# Fitting a minibinder to a TIGR03086 family protein

This site on a TIGR03086 family protein from Actinomycetes mixes exposed hydrophobic side chains with arginines, histidines and carboxylates. The chemical problem is to cover nonpolar surface without leaving nearby charges deprived of both water and partners.

Target sequence: MTFAQQLQDYSDACRWVGDLATATQSPQLDARTPCEDFDVRSLLGHLLGTAHRSLATARGVSTRGIPHVITDVVDDKLALTYADLAKTIREEWSGLTAADTVVAPWGPCTALEAAQGFTVETVTHGWDLAVATGQPSEAPKRIADRCLEYVAAVIPDRLRGVMYGAPVVGVENVSATEQLAHLLGHKRIGNG

Starting 63-residue minibinder: MSEEEELQKQVSAFIMLVFGDYPDDEDIRERKVREAKAKLAEADDPEERRFFERVLKEVRRRA

The two are predicted to dock like this:
């Protein structure tokens, strides 16, 4: 995986989530999501927060003080605000190199490692949003496959073994995006 | 990569991927501390205990 490919994955994940946000309807904002901490409105606010933390990381400034959930964007501006942040993220991350040292919300790491983490976070919450709003919940397959590979590699099987291998044996076609969400402890809620 | 560096990298990835990001919000940090303590209490073997002890230390450090 090259850094350019990782940044393309991140940009595409943000676009996918932006499309989901754009198609989210006003009555759906109070619906539950697979993430127990969020309804749809607060999930979108959290996605805005993550985008701001990503930008702070790329800029070499502290992520401290950026709210976990952004709450000062009016409902009909949530999707546009996210799309604008995604554009800025693409522009600003392009100035980094893989080995640059950055301070992500989870600590010091390389720019490559930070981009991997932000991509996984974005795809996983994209799945939450899609399920909660009844939209197609499959991220672009290339991105979902690479995210799943990364997560499976960095979480030791011994510590997550039951989650990793259990109930995935079913005969249903569980997409890579859903497998990723399940591996990270997210559950499908009654969507369909 | 040293054994200690590998452990630190795995701990950081676990916190980001499983517990979410490391927010500065005190209520969320307290929740993550409680979750890490629960995982530690359930741990059966020394390596698992060492891993979750480090997770707990890192979650508290982010204050």
């Amino acid at each position: 995986m090259t850094f350019a490919q990782q940044l393309q994955d991140y940009s595409d994940a943000c676009r996918w989530v932006g499309d989901l946000a754009t198609a989210t309807q006003s009555p759906q904002l109070d619906a539950r999501t697979p993430c127990e901490d969020f309804d749809v409105r607060s999930l979108l606010g959290h996605l805005l927060g993550t985008a701001h933390r990503s930008l702070a990381t790329a800029r070499g400034v502290s992520t401290r003080g950026i709210p976990h959930v952004i709450t000062d964007v009016v409902d009909d501006k949530l999707a546009l605000t996210y799309a604008d942040l995604a554009k800025t993220i693409r522009e600003e991350w392009s100035g980094l190199t893989a080995a640059d040292t950055v301070v992500a919300p989870w600590g010091p790491c390389t720019a490559l490692e930070a981009a991997q983490g932000f991509t996984v976070e974005t795809v996983t919450h994209g799945w939450d949003l899609a399920v909660a709003t009844g939209q197609p919940s499959e991220a672009p397959k290339r991105i979902a496959d690479r995210c799943l590979e990364y997560v499976a590699a960095v979480i030791p099987d011994r510590l997550r073994g039951v989650m990793y291998g259990a109930p995935v044996v079913g005969v249903e076609n569980v997409s890579a995006t859903e497998q990723l969400a399940h591996l990270l402890g997210h559950k499908r809620i009654g969507n369909g | 990569m040293s054994e200690e560096e590998e452990l630190q990298k795995q701990v950081s990835a676990f916190i980001m991927l499983v517990f979410g990001d490391y927010p500065d919000d005190e209520d969320i940090r307290e929740r993550k501390v409680r979750e890490a303590k629960a995982k530690l209490a359930e741990a059966d073997d020394p390596e698992e205990r060492r891993f979750f002890e480090r997770v707990l230390k890192e979650v508290r450090r982010r204050a």

All structures and outcomes here were computed, and none was measured in a laboratory.

Initially, the binder's first helix lay against target W106 and the region around V154, the following loop reached target R53 and R64, and the third helix met target R158 and L159. Each variant was compared with the parent sequence, meaning the best design up to that point.

## D21T/F51E/R62Y

Once D21T/F51E/R62Y was made, the predicted interaction was roughly preserved. Binder T21 replaced a salt bridge to target R53 with a hydrogen bond, and binder E51 gave up packing against target L159. The pose shifted, bringing new contacts that may have compensated. The parent sequence stayed.

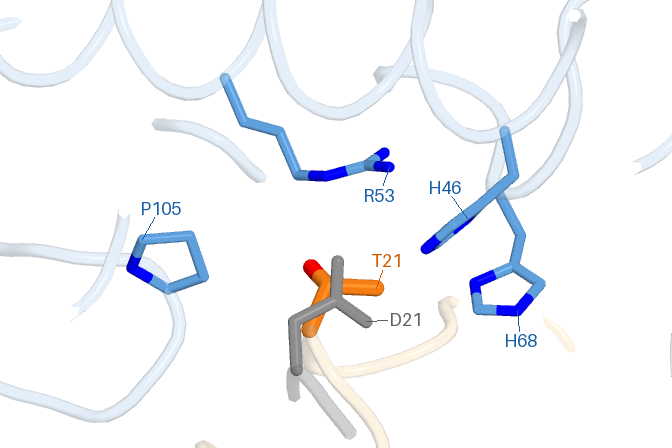
D21T, with the old side chain gray, the new one orange, and target H46, R53, H68 and P105 blue. Each close-up shows one of several predicted models, with close polar atoms joined by dashes; only those that persist from model to model count as bonds in the text.

## Q10M/V18A/E48D

For Q10M/V18A/E48D, predicted binding was sharply up. Binder M10 kept the contact with target P156, A18 reached target M163, and D48 left target L159 for a salt bridge with R158. The binder also repositioned, bringing its F14 against target V162 and Y164. No single edit could be credited, and all three were carried forward.

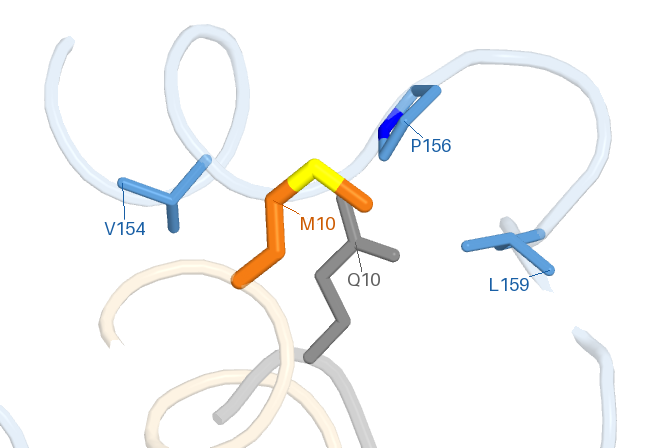
Q10M beside target V154, P156 and L159.

## K9A/P23F

Once K9A/P23F was introduced, the modelled interaction strengthened. In the binder's loop, P23 had touched target P105, whereas phenylalanine covered both P105 and W106, plausibly burying more nonpolar surface. Binder K9 had only grazed the target, so alanine sacrificed little contact. Both edits were kept.

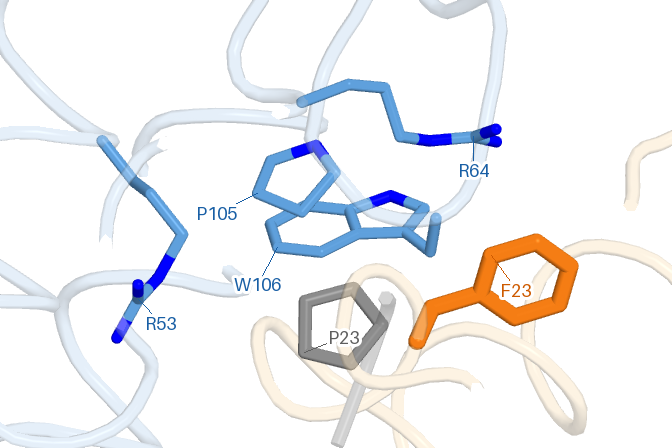
P23F among target R53, R64, P105 and W106.

## F14Y/A18V/F52I

The F14Y/A18V/F52I variant was expected to bind more avidly than the parent sequence, and replaced it. On the binder's first helix, Y14 and the restored V18 both rested on target M163, which alanine had only brushed. On the third, I52 retained only target V162 among the phenylalanine's partners. Redistributing bulk may have improved the fit around target M163.

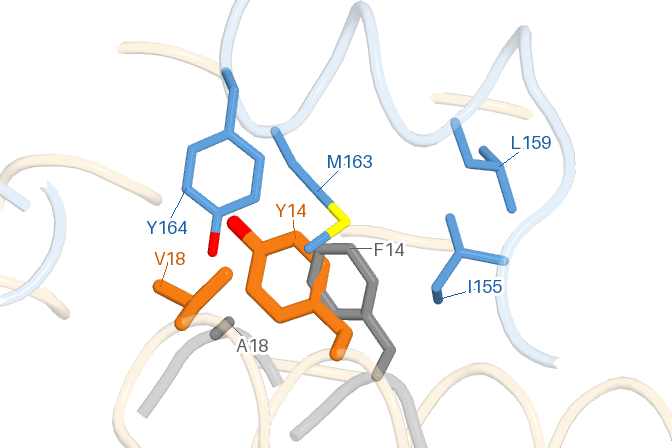
F14Y and A18V with target I155, L159, M163 and Y164.

## M10E/Y22A/I28Y

The binder bearing M10E/Y22A/I28Y performed like the parent sequence in the prediction and was not adopted. Binder E10 still lay against target P156 and L159, and Y28 against target H68. Binder A22 lost target F38 and H46, suggesting that the ring at this loop position was dispensable.

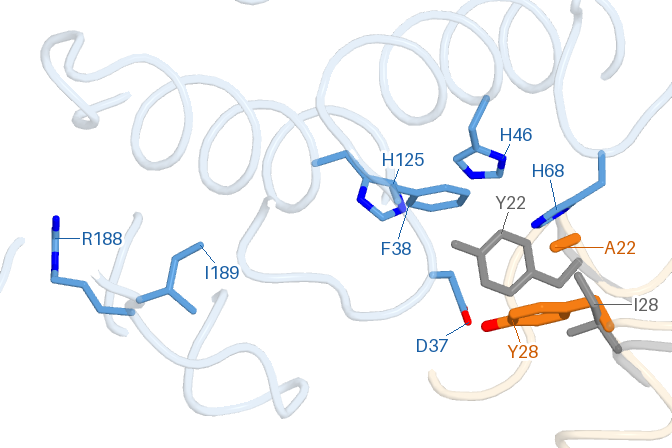
Y22A and I28Y near target D37, F38, H46 and H68.

## D21E/F23Y/E47L

With D21E/F23Y/E47L made, the computed interaction was severely undermined. Binder Y23 lost target W106 and scarcely reached P105, while L47 could not keep the salt bridge to target R158. The longer binder E21 retained its polar partners but pressed against target E121, a like charge. Any of these could have contributed, and the edits were dropped.

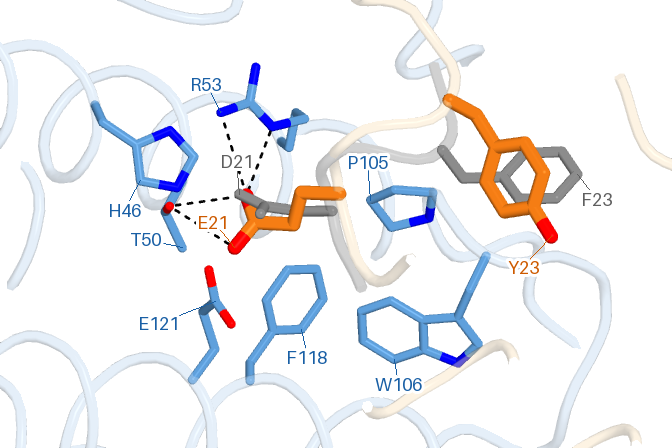
D21E and F23Y with target T50, R53, P105, W106 and E121.

## M16I/F23N/D45L

The prediction for M16I/F23N/D45L was that binding fell steeply. No reliable pose emerged, so the new contacts were unknown. In the parent sequence, which was retained, binder M16 and F23 both touched target W106; a branched isoleucine and a polar asparagine may have covered that indole poorly.

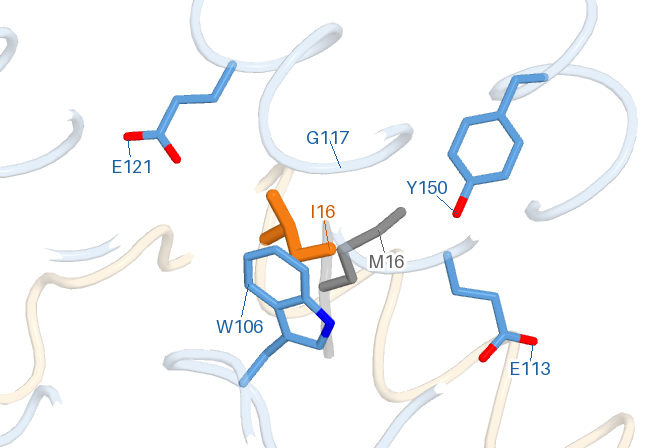
M16I near target W106, G117 and Y150.

## Y22K/D24E

After Y22K/D24E was introduced, the predicted interaction persisted essentially unaltered. Binder K22 gained a salt bridge to target E121 and a hydrogen bond to H125, while binder E24 reproduced the aspartate's contacts. The cost of desolvating the lysine may have offset its new bonds. Neither edit was kept.

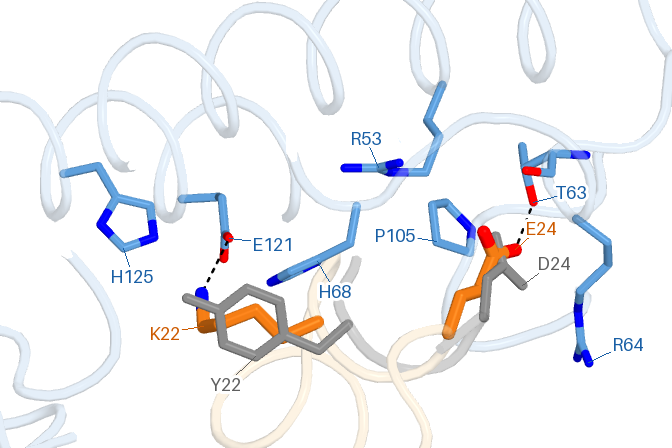
Y22K and D24E with target T63, R64, H68, E121 and H125.

## A13W/L17W/V18L

The A13W/L17W/V18L variant was expected to bind far less avidly than the parent sequence and was discarded. Binder L17 had nestled among target V151, I155, M163 and L184; tryptophan kept only I155 and L184. Although binder W13 added contacts, three enlarged side chains probably made this helix face too bulky to seat well.

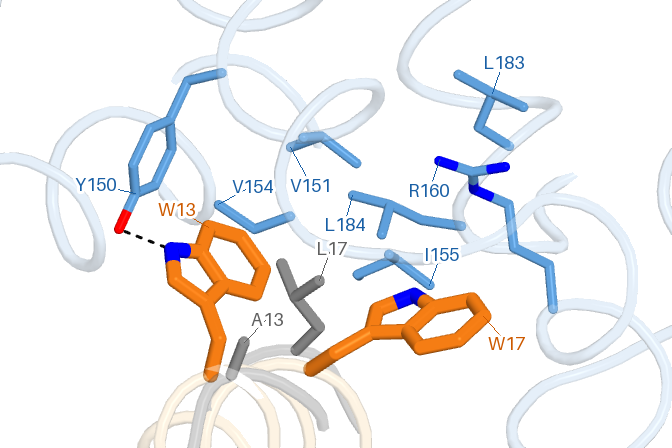
L17W and A13W among target Y150, V151, V154, I155 and L184.

## Q8M/Y22E/D25M

The binder bearing Q8M/Y22E/D25M was predicted to outperform the parent sequence and took its place. Binder E22 formed a hydrogen bond to target H68, despite lying near the like-charged target D37. Binder M25 kept the contact with that histidine while removing a charge, perhaps making the new glutamate easier to accommodate. Binder position 8 had no stable contact before or after.

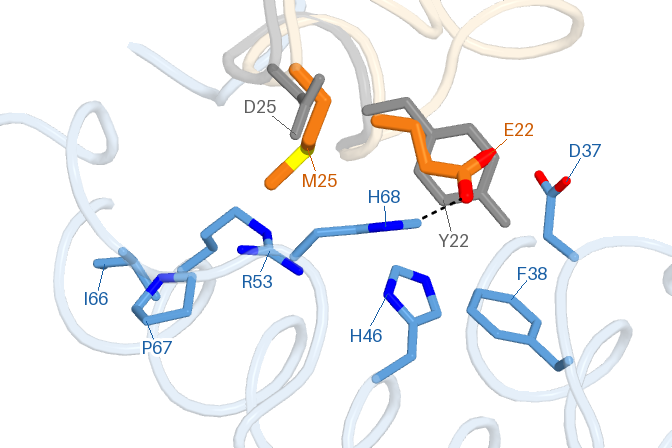
Y22E and D25M around target D37, F38, H46 and H68.

## L17I/F51Y/R62L

Once L17I/F51Y/R62L was made, the modelled interaction was badly undermined, leaving no dependable pose to interpret. Previously, binder L17 had occupied its hydrophobic pocket, F51 had covered target L159, and R62 had hydrogen-bonded to the backbone of target W106. Leucine cannot supply a side-chain hydrogen bond, and isoleucine may have fitted the pocket poorly. The parent sequence stood.

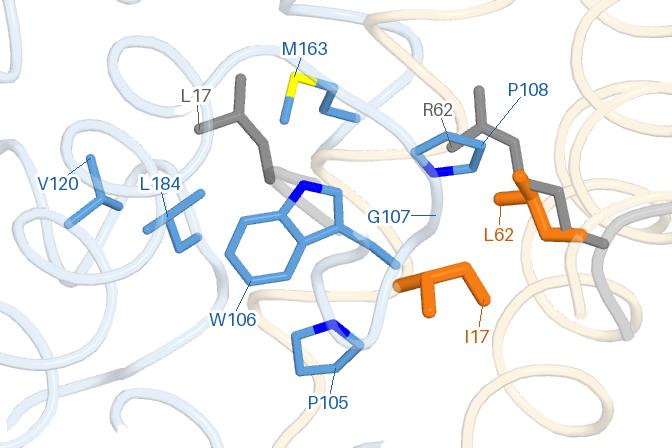
L17I and R62L, laid onto the earlier design's pose, with target W106, G107, M163 and L184.

## L17D/K39L/R62N

For L17D/K39L/R62N, computed binding was far down, again without a trustworthy pose. Burying a carboxylate at binder position 17 would likely be costly. However, the other edits replaced binder K39, which had touched target V162, and the hydrogen-bonding R62, so the cause was not isolated. None was retained.

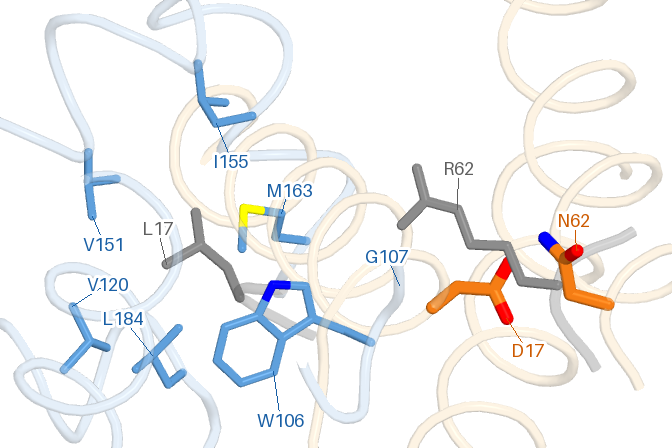
L17D and R62N, laid onto the earlier design's pose, with target W106, V151, I155 and L184.

## G20P/D45A/F51I

Once G20P/D45A/F51I was introduced, the predicted interaction weakened greatly. Binder A45 lost the salt bridge to target R158, and I51 only skimmed target L159. Proline may also have distorted the binder's loop, since F23 and D24 both lost target P105. The variant was set aside.

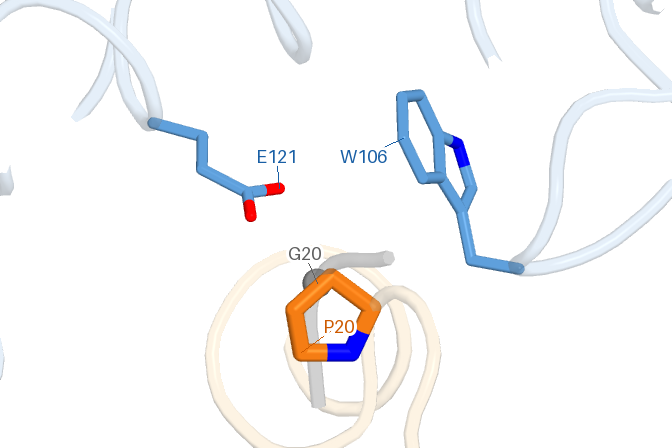
G20P beside target W106 and E121.

## L17M/D21I/F51W

The L17M/D21I/F51W variant was expected to bind much less avidly than the parent sequence, which stayed. Binder M17 and W51 kept broadly similar packing. Binder I21 touched more of the target but forfeited the hydrogen bond to target T50 and the salt bridge to R53, probably a poor exchange in such polar surroundings.

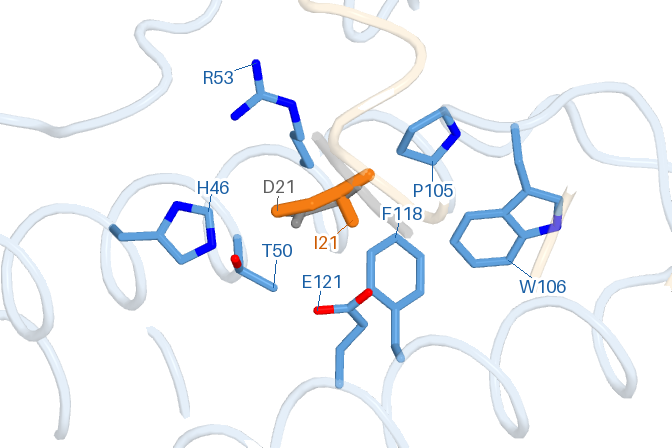
D21I among target H46, T50, R53, F118 and E121.

## Y14H/V18A/D21A

The binder bearing Y14H/V18A/D21A underperformed the parent sequence in the prediction and was not kept. Binder H14 gained hydrogen bonds to target Y164 and the V154 backbone, and binder A18 still touched target M163. Binder A21, however, lost target T50 and R53, which may have outweighed those gains.

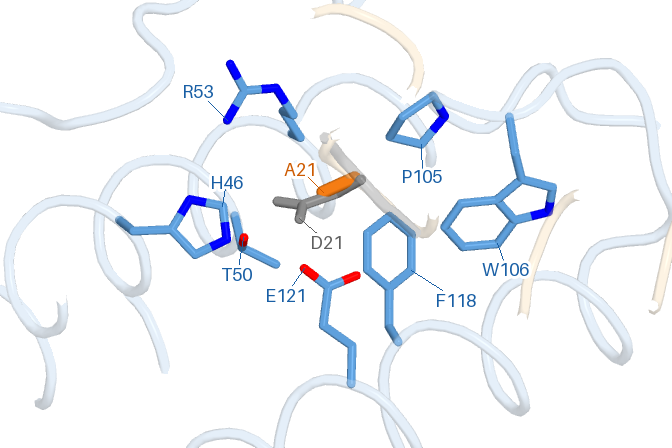
D21A with target T50, R53, P105 and E121.

## D21I/E22M/E47N

With D21I/E22M/E47N made, the predicted interaction was heavily undermined. Binder I21 again traded polar bonds for packing, M22 lost the hydrogen bond to target H68, and N47 gave up a marginal contact with target R158. The loop's extra nonpolar contact apparently could not compensate, and the edits were dropped.

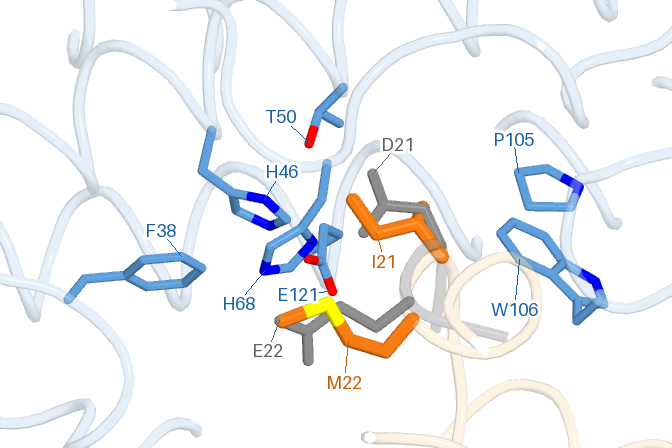
D21I and E22M near target F38, H46, T50, H68 and E121.

## What this target wants from a binder

The best design came from the Q8M/Y22E/D25M variant and also carried K9A, Q10M, F14Y, P23F, E48D and F52I. It was predicted to bind far better than the start.

Its sequence: MSEEEELMAMVSAYIMLVFGDEFDMEDIRERKVREAKAKLAEADDPEDRRFIERVLKEVRRRA

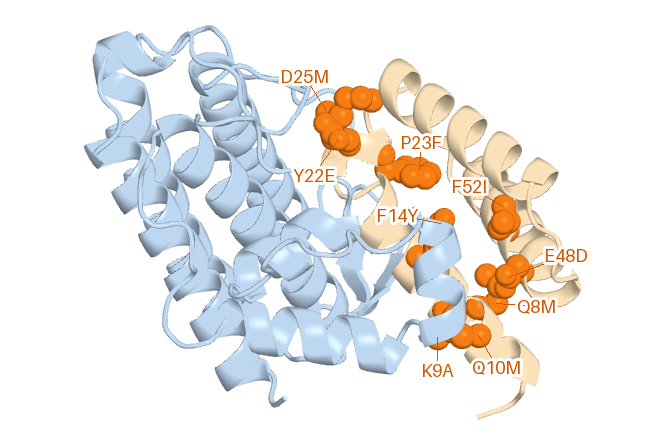
The whole final complex, with the target pale blue, the binder pale orange and side chains that differ from the start as orange spheres.

The predictions favored a closely fitted, largely nonpolar face on the binder's first helix: M16 against target W106, L17 among target V151, I155 and L184, and Y14 and V18 on target M163. In the binder's loop, they favored F23 over target P105 and W106, a short polar side chain such as D21 facing target T50 and R53, and E22 with M25 at target H68. Binder D45 and D48 paired with target R158, F51 covered target L159, and an acid at binder position 24 met target R64. Binder positions 10, 22 and 28 tolerated varied chemistry.

The predictions disfavored variants that replaced binder L17, put a more polar residue at 23 or proline at 20, or made 21 longer or nonpolar. Those edits always came with others, so each warning remains an inference. Additional contacts alone did not reliably improve predicted binding.